# An antibody Fv against phenolic acid decarboxylase

A tyrosine on one strand of the target, a bacterial phenolic acid decarboxylase, lies where the heavy and light chains of this antibody Fv meet. Neighboring strands and a stretch of helix supply most of the remaining site. All structures and binding effects here are computed with a model, not measured.

Target sequence: MLNTILGARLSWHFANGWVFEPAIVGPDIVDYTLKAGPHAGRHAIQHFYYQRVAPGVETTVWYEESGALVHITWYLETQTVHRFAALPAWLAEDMTVYKGDNQDPAFIEKIKKLISQRQDYPRHILNDEGYFKVI

Starting design: VH: QITLKESGPTLVKPTQTLTLTCTVSGFSLTKYHVHWIRQPPGKALEWLGVILARGRKFYNAAFMSRLTITKDNSKNQVVLTMNNMDPVDTATYYCARDNENENALDYWGQGTLVTVSS VL: DIQMTQSPSSLSASVGDRVTITCKASQDVQHLLAWYQQKPGKAPKLLIYDYSNRYTGVPDRFSGSGYGTDFTFTISSLQPEDIATYFCQQMISPPFTFGQGTKLEIK

In silico complex, binder last:
């Protein structure tokens, strides 16, 4: 089912006003840019674990460079998504530190420093629904 | 036969709460999104909000503090609630179906004129 | 919010004329633009979706073109029944805003 959007550019819209432009660029690879939100301008490439739960209902799950866990359930029939994400406490307190590119070694070193210096627990949970458009 | 029909009061006093019901037929509210739009007499269409097939709502920020959209999938009803009505809210209110394949509002209700006056 | 600006706001034309209405978005909306016809006292009716596709049952004289921020709606040969107000709407991000409308009259 994600094969029908493989290589397509998408626009993801969440109720908190965050807007992503992801692309599924391989069987386990998402490439995204954040267009709106406190960390707008962020670019990332993430490798996900995939599962089909039911016809038209599929999941992608990944860890980000911060240690955040992101679980996306895709409802392909209605072009909607459900996001469950567990963010480190330090990230949730200031999302602006996450502006950057996870392909940039300097950004990764910054994130590693934050991980070593800041408190991870308790995790902040995002539990929300959005929609996507093929653009 | 796909239809949407708005029902509710046509006259509301200032400060009162408006409740409108959109009753749908010929499609499932679990498969399609439903939007609310209003049109003041002689003016442009104004988008109010949407309730997605799976229940998430998106509201126009201009109305967010006083606007609620809910639905009952089994009753084929989508409900608009707008608090603290004012004469400037006088408009024809429409519900409309979102077709994801067409990225457009393909079916509209006939609309209901709501007048807000003393 | 994405603002949609239509031109002109009103227009008078003769039967058989080619009519052109434009819609400009304040931000890139890609292909996600629809055109509606609204006759007096009636709900809007979908004519064009995804900027250029005619909805089912819409006559061939109606067409759409453009992309991104600049869109054009055309009636190739105006008919008497085309007296209406025409609206564009962007469908990329909430609020899913409409243009202010173009009122079309027959001379």
């Amino acid at each position: 089912m994600l094969n029908t959007i493989l290589g397509a550019r998408l626009s993801w819209h969440f109720a908190n006003g965050w807007v992503f432009e992801p692309a599924i660029v391989g069987p386990d690879i998402v490439d995204y840019t954040l267009k709106a939100g406190p960390h707008a301008g962020r670019h990332a490439i993430q490798h996900f674990y995939y599962q089909r739960v039911a016809p038209g209902v599929e999941t992608t799950v990944w860890y980000e460079e911060s240690g955040a866990l992101v679980h996306i359930t895709w409802y392909l029939e209605t072009q909607t998504v459900h996001r469950f994400a567990a963010l480190p406490a330090w990230l949730a307190e200031d999302m602006t530190v996450y502006k950057g590119d996870n392909q940039d070694p300097a950004f990764i070193e910054k994130i590693k420093k934050l991980i070593s210096q800041r408190q991870d627990y308790p995790r902040h949970i995002l539990n929300d629904e959005g929609y996507f458009k093929v653009i | 036969q796909i239809t949407l029909k708005e029902s509710g009061p046509t006259l509301v006093k200032p400060t009162q709460t408006l409740t409108l019901t959109c009753t749908v037929s010929g499609f499932s509210l679990t498969k399609y999104h439903v939007h609310w739009i209003r049109q003041p007499p002689g003016k442009a269409l104004e988008w109010l909000g949407v309730i997605l097939a799976r229940g998430r709502k998106f509201y126009n920020a201009a109305f967010m503090s006083r606007l609620t959209i809910t639905k009952d999938n089994s009753k084929n009803q989508v409900v608009l609630t707008m608090n603290n009505m004012d004469p400037v809210d006088t408009a024809t209110y429409y519900c409309a179906r979102d077709n994801e394949n067409e990225n457009a509002l393909d079916y509209w209700g006939q609309g209901t004129l709501v007048t807000v006056s003393s | 919010d994405i603002q949609m600006t239509q031109s002109p706001s009103s227009l008078s034309a003769s039967v058989g004329d080619r009519v052109t209405i434009t819609c400009k978005a304040s931000q890139d909306v890609q292909h996600l633009l629809a055109w509606y016809q609204q006759k007096p006292g009636k709900a809007p009716k979908l004519l064009i979706y995804d900027y250029s596709n005619r909805y089912t049952g819409v006559p061939d004289r109606f067409s759409g073109s453009g992309y991104g921020t600049d869109f054009t709606f055309t009636i190739s040969s105006l008919q008497p029944e085309d007296i209406a107000t025409y609206f564009c709407q962007q469908m990329i991000s909430p609020p899913f805003t409409f243009g202010q409308g173009t009122k079309l009259e027959i001379k």

Numbering runs sequentially along each chain, not by an antibody scheme. Binder residues are marked heavy or light, and all others, such as that tyrosine, Y131, belong to the target. Each round makes one or more swaps in the current lead, the best design so far.

## The helix and the strands beside it

Round 1 swaps E to R at heavy position 100, in CDR-H3, where the glutamate rests against Q79 and forms a salt bridge with K133. The predicted outcome is no real change in binding, so the starting design stays. The arginine instead hydrogen bonds to the E77 backbone and leans on T78, which may offset the lost salt bridge.

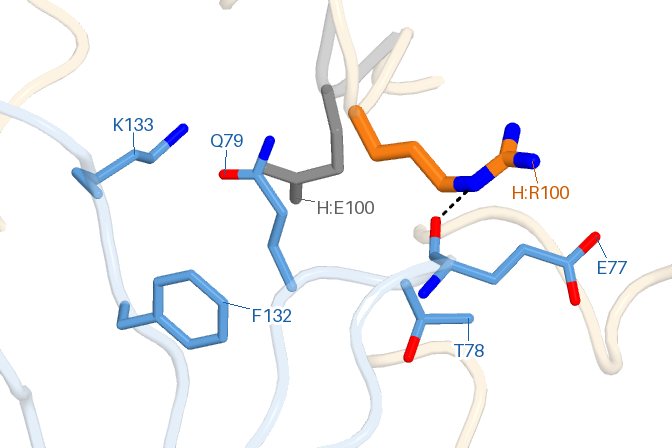
E to R at heavy position 100 near E77, T78, Q79 and K133, with the old side chain gray, the new one orange and target residues blue. In every panel, a dashed line is a polar contact in that particular model; the text goes by what most predictions agree on, which may be fewer bonds.

Round 2 combines K to R at heavy position 31 with I to T at light position 92. The lysine forms a salt bridge with E77, while the isoleucine's backbone hydrogen bonds to H13 and Y131. Relative to the current lead, the pair is predicted to strongly disfavor complex formation and is dropped. Neither new residue can be placed reliably, so contacts cannot say which is responsible.

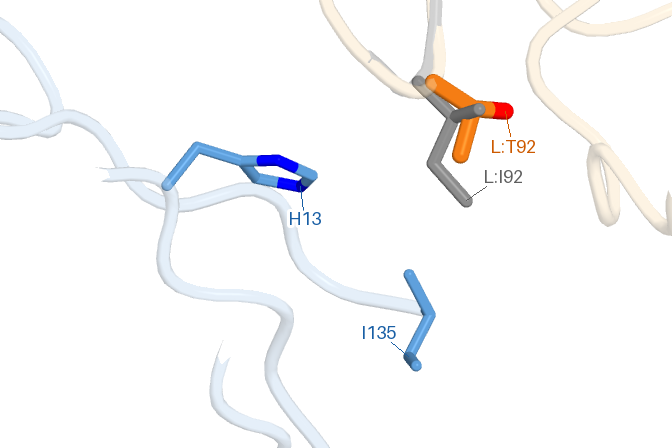
I to T at light position 92, overlaid on the earlier pose beside H13 and I135.

Round 3 swaps A to Y at heavy position 53, which sits against T78, and S to V at light position 93, which grazes H13 and Y131. In this variant, modelled binding is far weaker, and neither swap is kept. Its geometry is uncertain. A tyrosine may be too bulky for the alanine's place beside the helix, but the valine could also contribute.

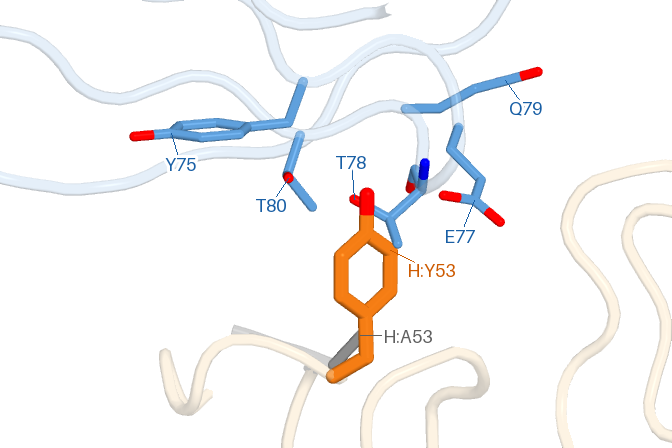
A to Y at heavy position 53, overlaid on the earlier pose near Y75, T78 and T80.

## Around Y131 and E129

Round 4 swaps F to T at heavy position 58 and P to M at light position 94. Both original residues touch Y131, and the phenylalanine also covers H13, F14 and A15. The prediction for this pair is a large loss of affinity, so the lead stands. No dependable structure emerges, although removing two rings around Y131 plausibly dismantles a nonpolar cluster.

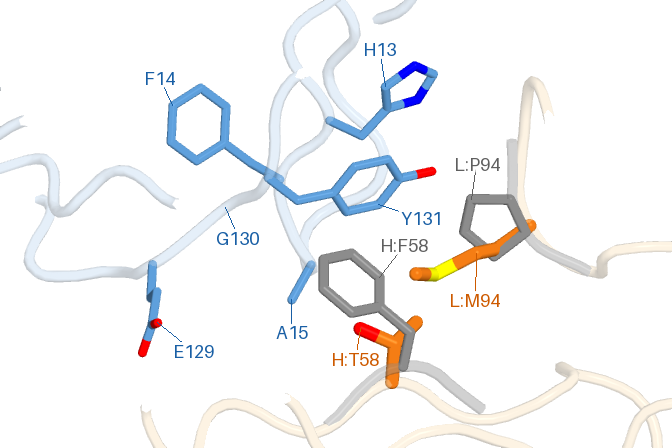
F to T at heavy position 58 and P to M at light position 94, overlaid on the earlier pose near H13, F14, A15 and Y131.

Round 5 swaps K to Q at heavy position 31, the partner of E77, and R to N at heavy position 56, which lies against E129. In simulations, the variant is predicted to bind less favorably than the current lead and is set aside. Its contacts are unresolved. Losing two positive charges near target glutamates might matter, but this round cannot show that either is needed individually.

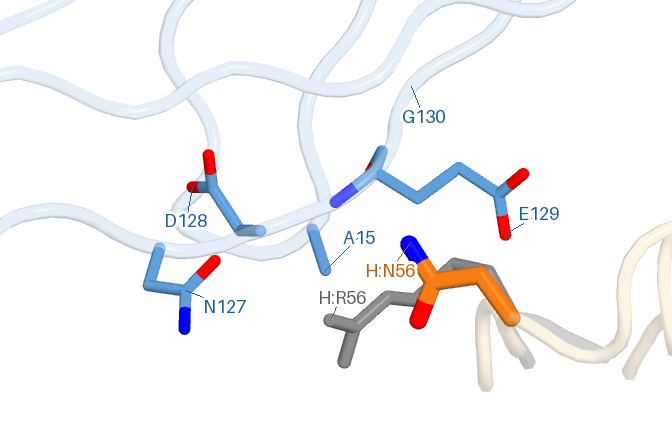
R to N at heavy position 56, with A15, D128 and E129.

Round 6 pairs F to I at heavy position 58, the ring between H13 and Y131, with E to Y at heavy position 100, which meets Q79 and K133. The computed outcome is a large loss of binding, and both swaps are discarded. The model gives no trustworthy arrangement. As in round 4, an aromatic ring leaves heavy position 58, a suggestive pattern, though neither round isolates it.

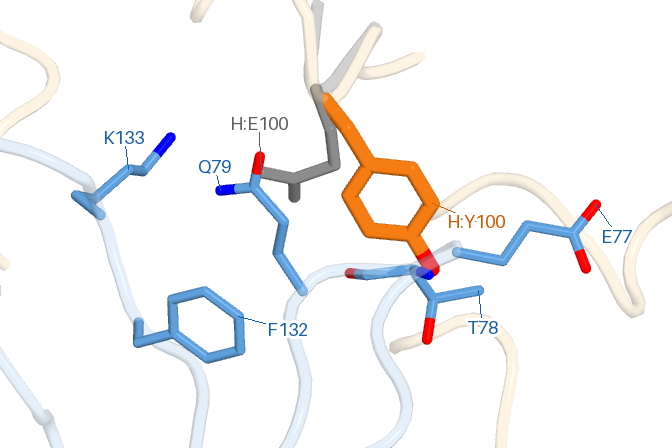
E to Y at heavy position 100, overlaid on the earlier pose near T78, Q79 and K133.

## From the target's C terminus to H13

Round 7 swaps Q to H at light position 30, in CDR-L1, where the glutamine touches the terminal I135. Relative to the current lead, this swap is predicted to favor complex formation, and it is carried forward. Histidine touches the same residue. Its flat, less flexible side chain may fit the isoleucine better, though the contacts alone do not explain the gain.

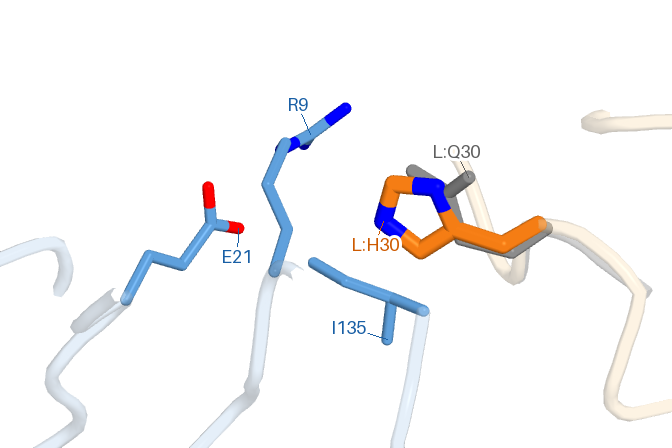
Q to H at light position 30, with R9, E21 and I135.

Round 8 swaps F to Y at heavy position 58, adding a hydroxyl to the ring that contacts H13, F14, A15 and Y131. Binding in this variant is predicted to be weaker, so phenylalanine stays. Tyrosine keeps the other contacts but trades packing against H13 for a hydrogen bond to its backbone. That bond may not repay the cost of stripping water from the hydroxyl and fitting it in.

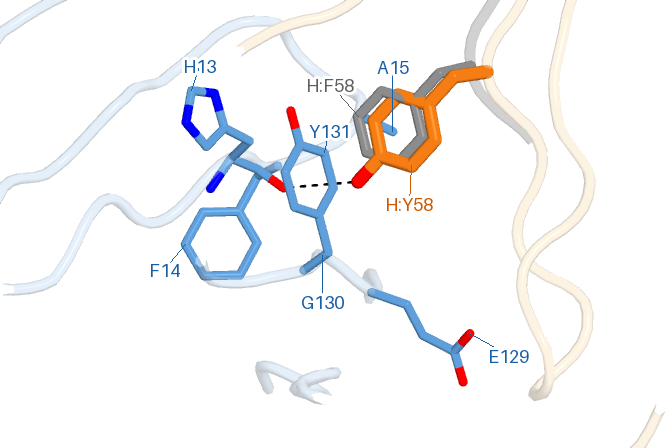
F to Y at heavy position 58, with H13, F14, A15 and Y131.

## The heavy loops facing Q79, E129 and K133

Round 9 swaps E to V at heavy position 100. In the current lead, this glutamate touches Q79 but shows no salt bridge to K133. The prediction is a gain of affinity, and valine joins the lead. It nestles against both T78 and Q79. Since arginine made little difference in an earlier background, the benefit probably comes from compact nonpolar packing more than from simply removing a negative charge.

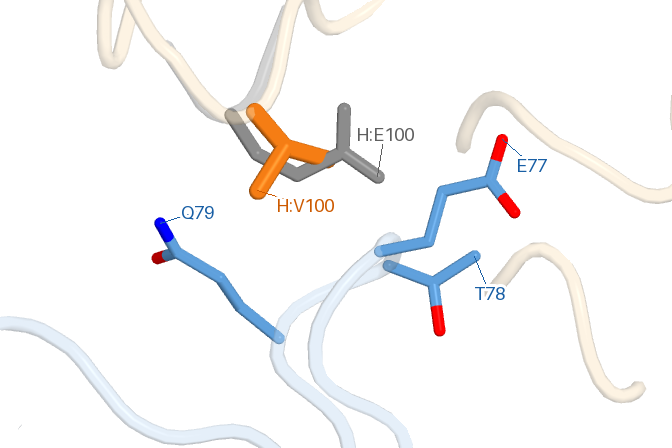
E to V at heavy position 100, with E77, T78 and Q79.

Round 10 swaps R to A at heavy position 56, which now touches A15 and E129, and D to E at heavy position 98, which has no persistent target contact. In simulations, the variant is predicted to bind more favorably and becomes the current lead.

The alanine stays against E129 and hydrogen bonds to it through its own backbone. The glutamate, one carbon longer than aspartate, reaches K133 to form a salt bridge. Elsewhere, heavy H33 gains packing with T78, and light M91 loses a backbone hydrogen bond to K133. Either swap, or both, could account for the improvement.

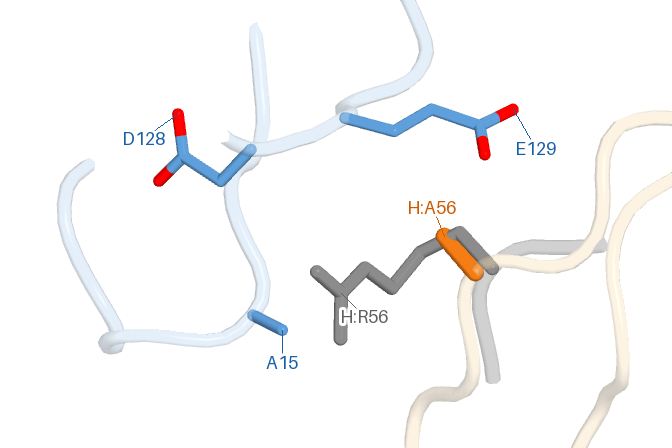
R to A at heavy position 56, with A15, D128 and E129.

Round 11 swaps N to W at heavy position 103, where the asparagine hydrogen bonds to K133. The expected outcome is a loss of binding, so asparagine remains. Tryptophan lies against K133 and hydrogen bonds to Q79, and the light M91 backbone bond to K133 returns. The lysine's charged tip seems better served by a small polar partner than by a bulky ring.

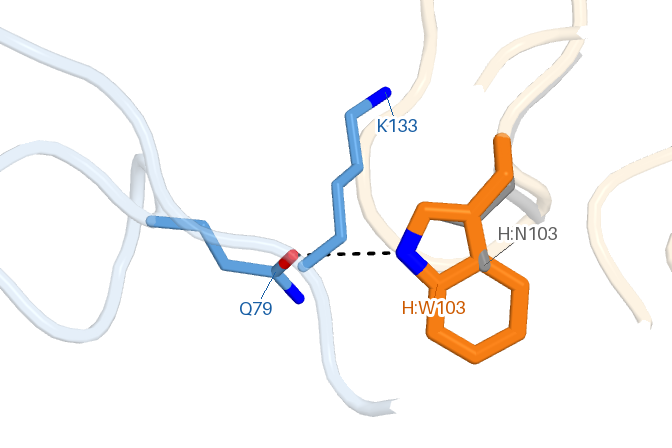
N to W at heavy position 103, with Q79 and K133.

## CDR-L3 against H13 and Y131

Round 12 swaps S to R at light position 93, where serine only brushes H13 and Y131. Relative to the current lead, the swap is predicted to disfavor complex formation and is not kept. The arginine and light P94 both gain contact with H13, and light I92 meets I135, but the backbone hydrogen bond from light I92 to Y131 disappears. The large side chain probably shifts the loop, costing more than the added packing returns.

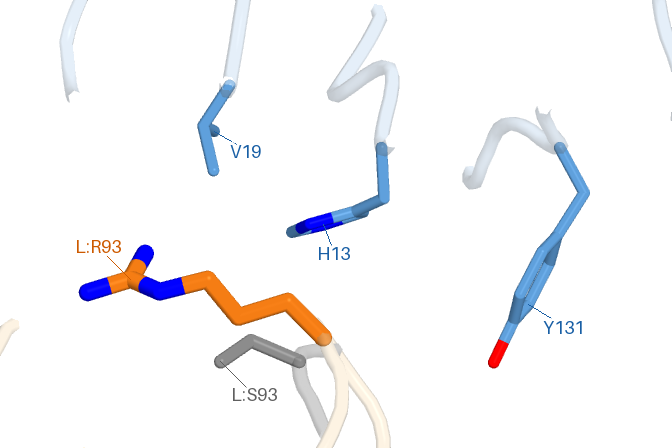
S to R at light position 93, with H13, V19 and Y131.

Round 13 swaps P to T at light position 94, where proline rests on Y131. Modelled binding is about as strong as in the current lead, which keeps its proline. Threonine preserves the contact and adds a backbone hydrogen bond to Y131, while heavy L52 loses its contact with that tyrosine. The two effects may cancel.

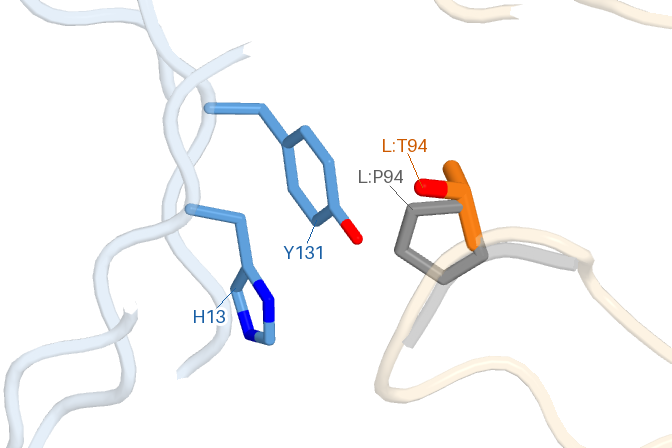
P to T at light position 94, with H13 and Y131.

## Heavy residues near E77 and A15

Round 14 swaps K to Y at heavy position 31, the salt bridge partner of E77. The prediction is essentially unchanged affinity, and lysine is retained. Tyrosine only skims E77 and T78, suggesting that the salt bridge contributes little, as is common for charge pairs open to water. This also cautions against blaming rounds 2 and 5 on the lysine's loss alone.

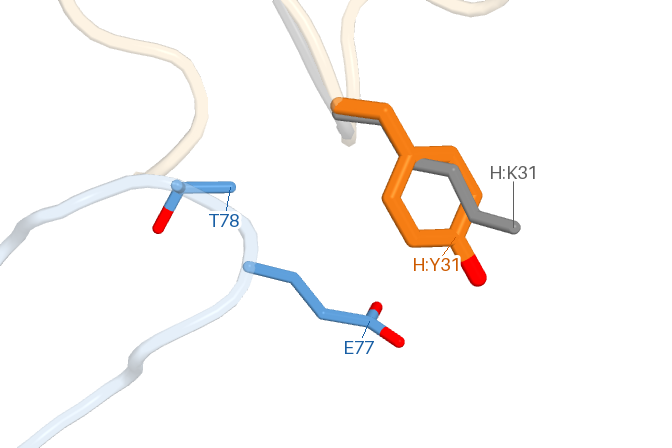
K to Y at heavy position 31, with E77 and T78.

Round 15 swaps K to M at heavy position 57, which makes only glancing contact with A15. In simulations, the variant is predicted to bind about as favorably as the current lead, which stays unchanged. Methionine is just as peripheral, so the target probably senses little of either side chain.

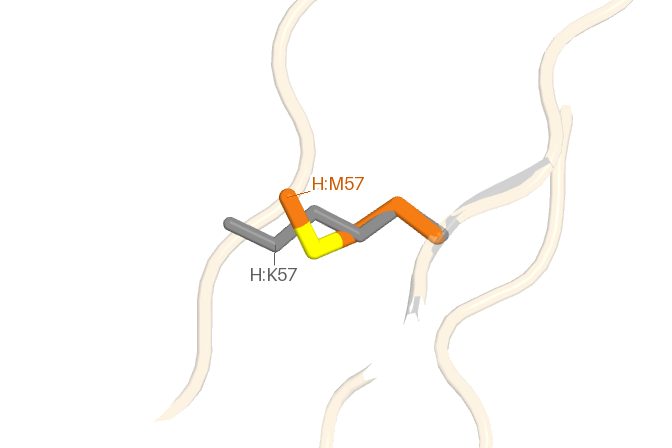
K to M at heavy position 57, with no target residue close enough to draw.

## What the target wants from a binder

The best design overall comes from round 10 and is predicted to bind far better than the start. It carries Q to H at light position 30, R to A at heavy position 56, D to E at heavy position 98 and E to V at heavy position 100.

Final design: VH: QITLKESGPTLVKPTQTLTLTCTVSGFSLTKYHVHWIRQPPGKALEWLGVILARGAKFYNAAFMSRLTITKDNSKNQVVLTMNNMDPVDTATYYCARENVNENALDYWGQGTLVTVSS VL: DIQMTQSPSSLSASVGDRVTITCKASQDVHHLLAWYQQKPGKAPKLLIYDYSNRYTGVPDRFSGSGYGTDFTFTISSLQPEDIATYFCQQMISPPFTFGQGTKLEIK

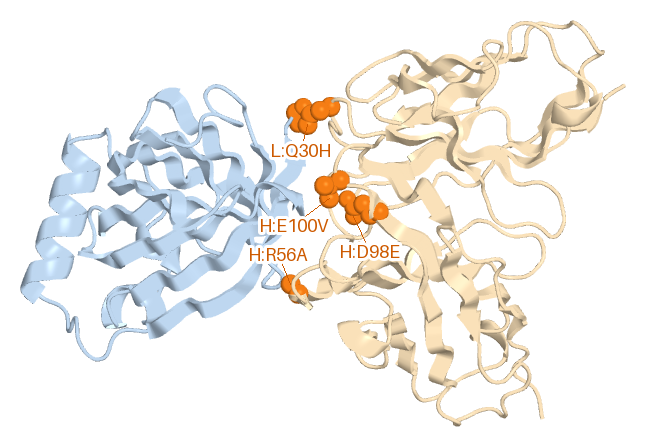
The whole final complex, with the target pale blue, the binder pale orange and side chains that differ from the start as orange spheres.

The predictions favor a largely nonpolar cluster around Y131, built from heavy L52 and F58 and light P94 and F96, with phenylalanine preferred at heavy position 58. K133 appears to suit polar partners: an acid long enough to reach it at heavy position 98 and an asparagine at heavy position 103. That acid is favored together with alanine at heavy position 56, and their separate contributions are unknown. Compact valine at heavy position 100 suits T78 and Q79, while histidine at light position 30 suits I135. Heavy H33, heavy R54 and light H31 add hydrogen bonds, though no swap tests them.

The predictions tolerate tyrosine at heavy position 31, methionine at heavy position 57 and threonine at light position 94. They argue against a hydroxyl on heavy F58 and against bulk at heavy position 103 or light position 93. Less certainly, they discourage removing the heavy F58 ring or enlarging heavy A53. Throughout, they favor a close fit that preserves the backbone bonds of light I92 over simply adding contacts.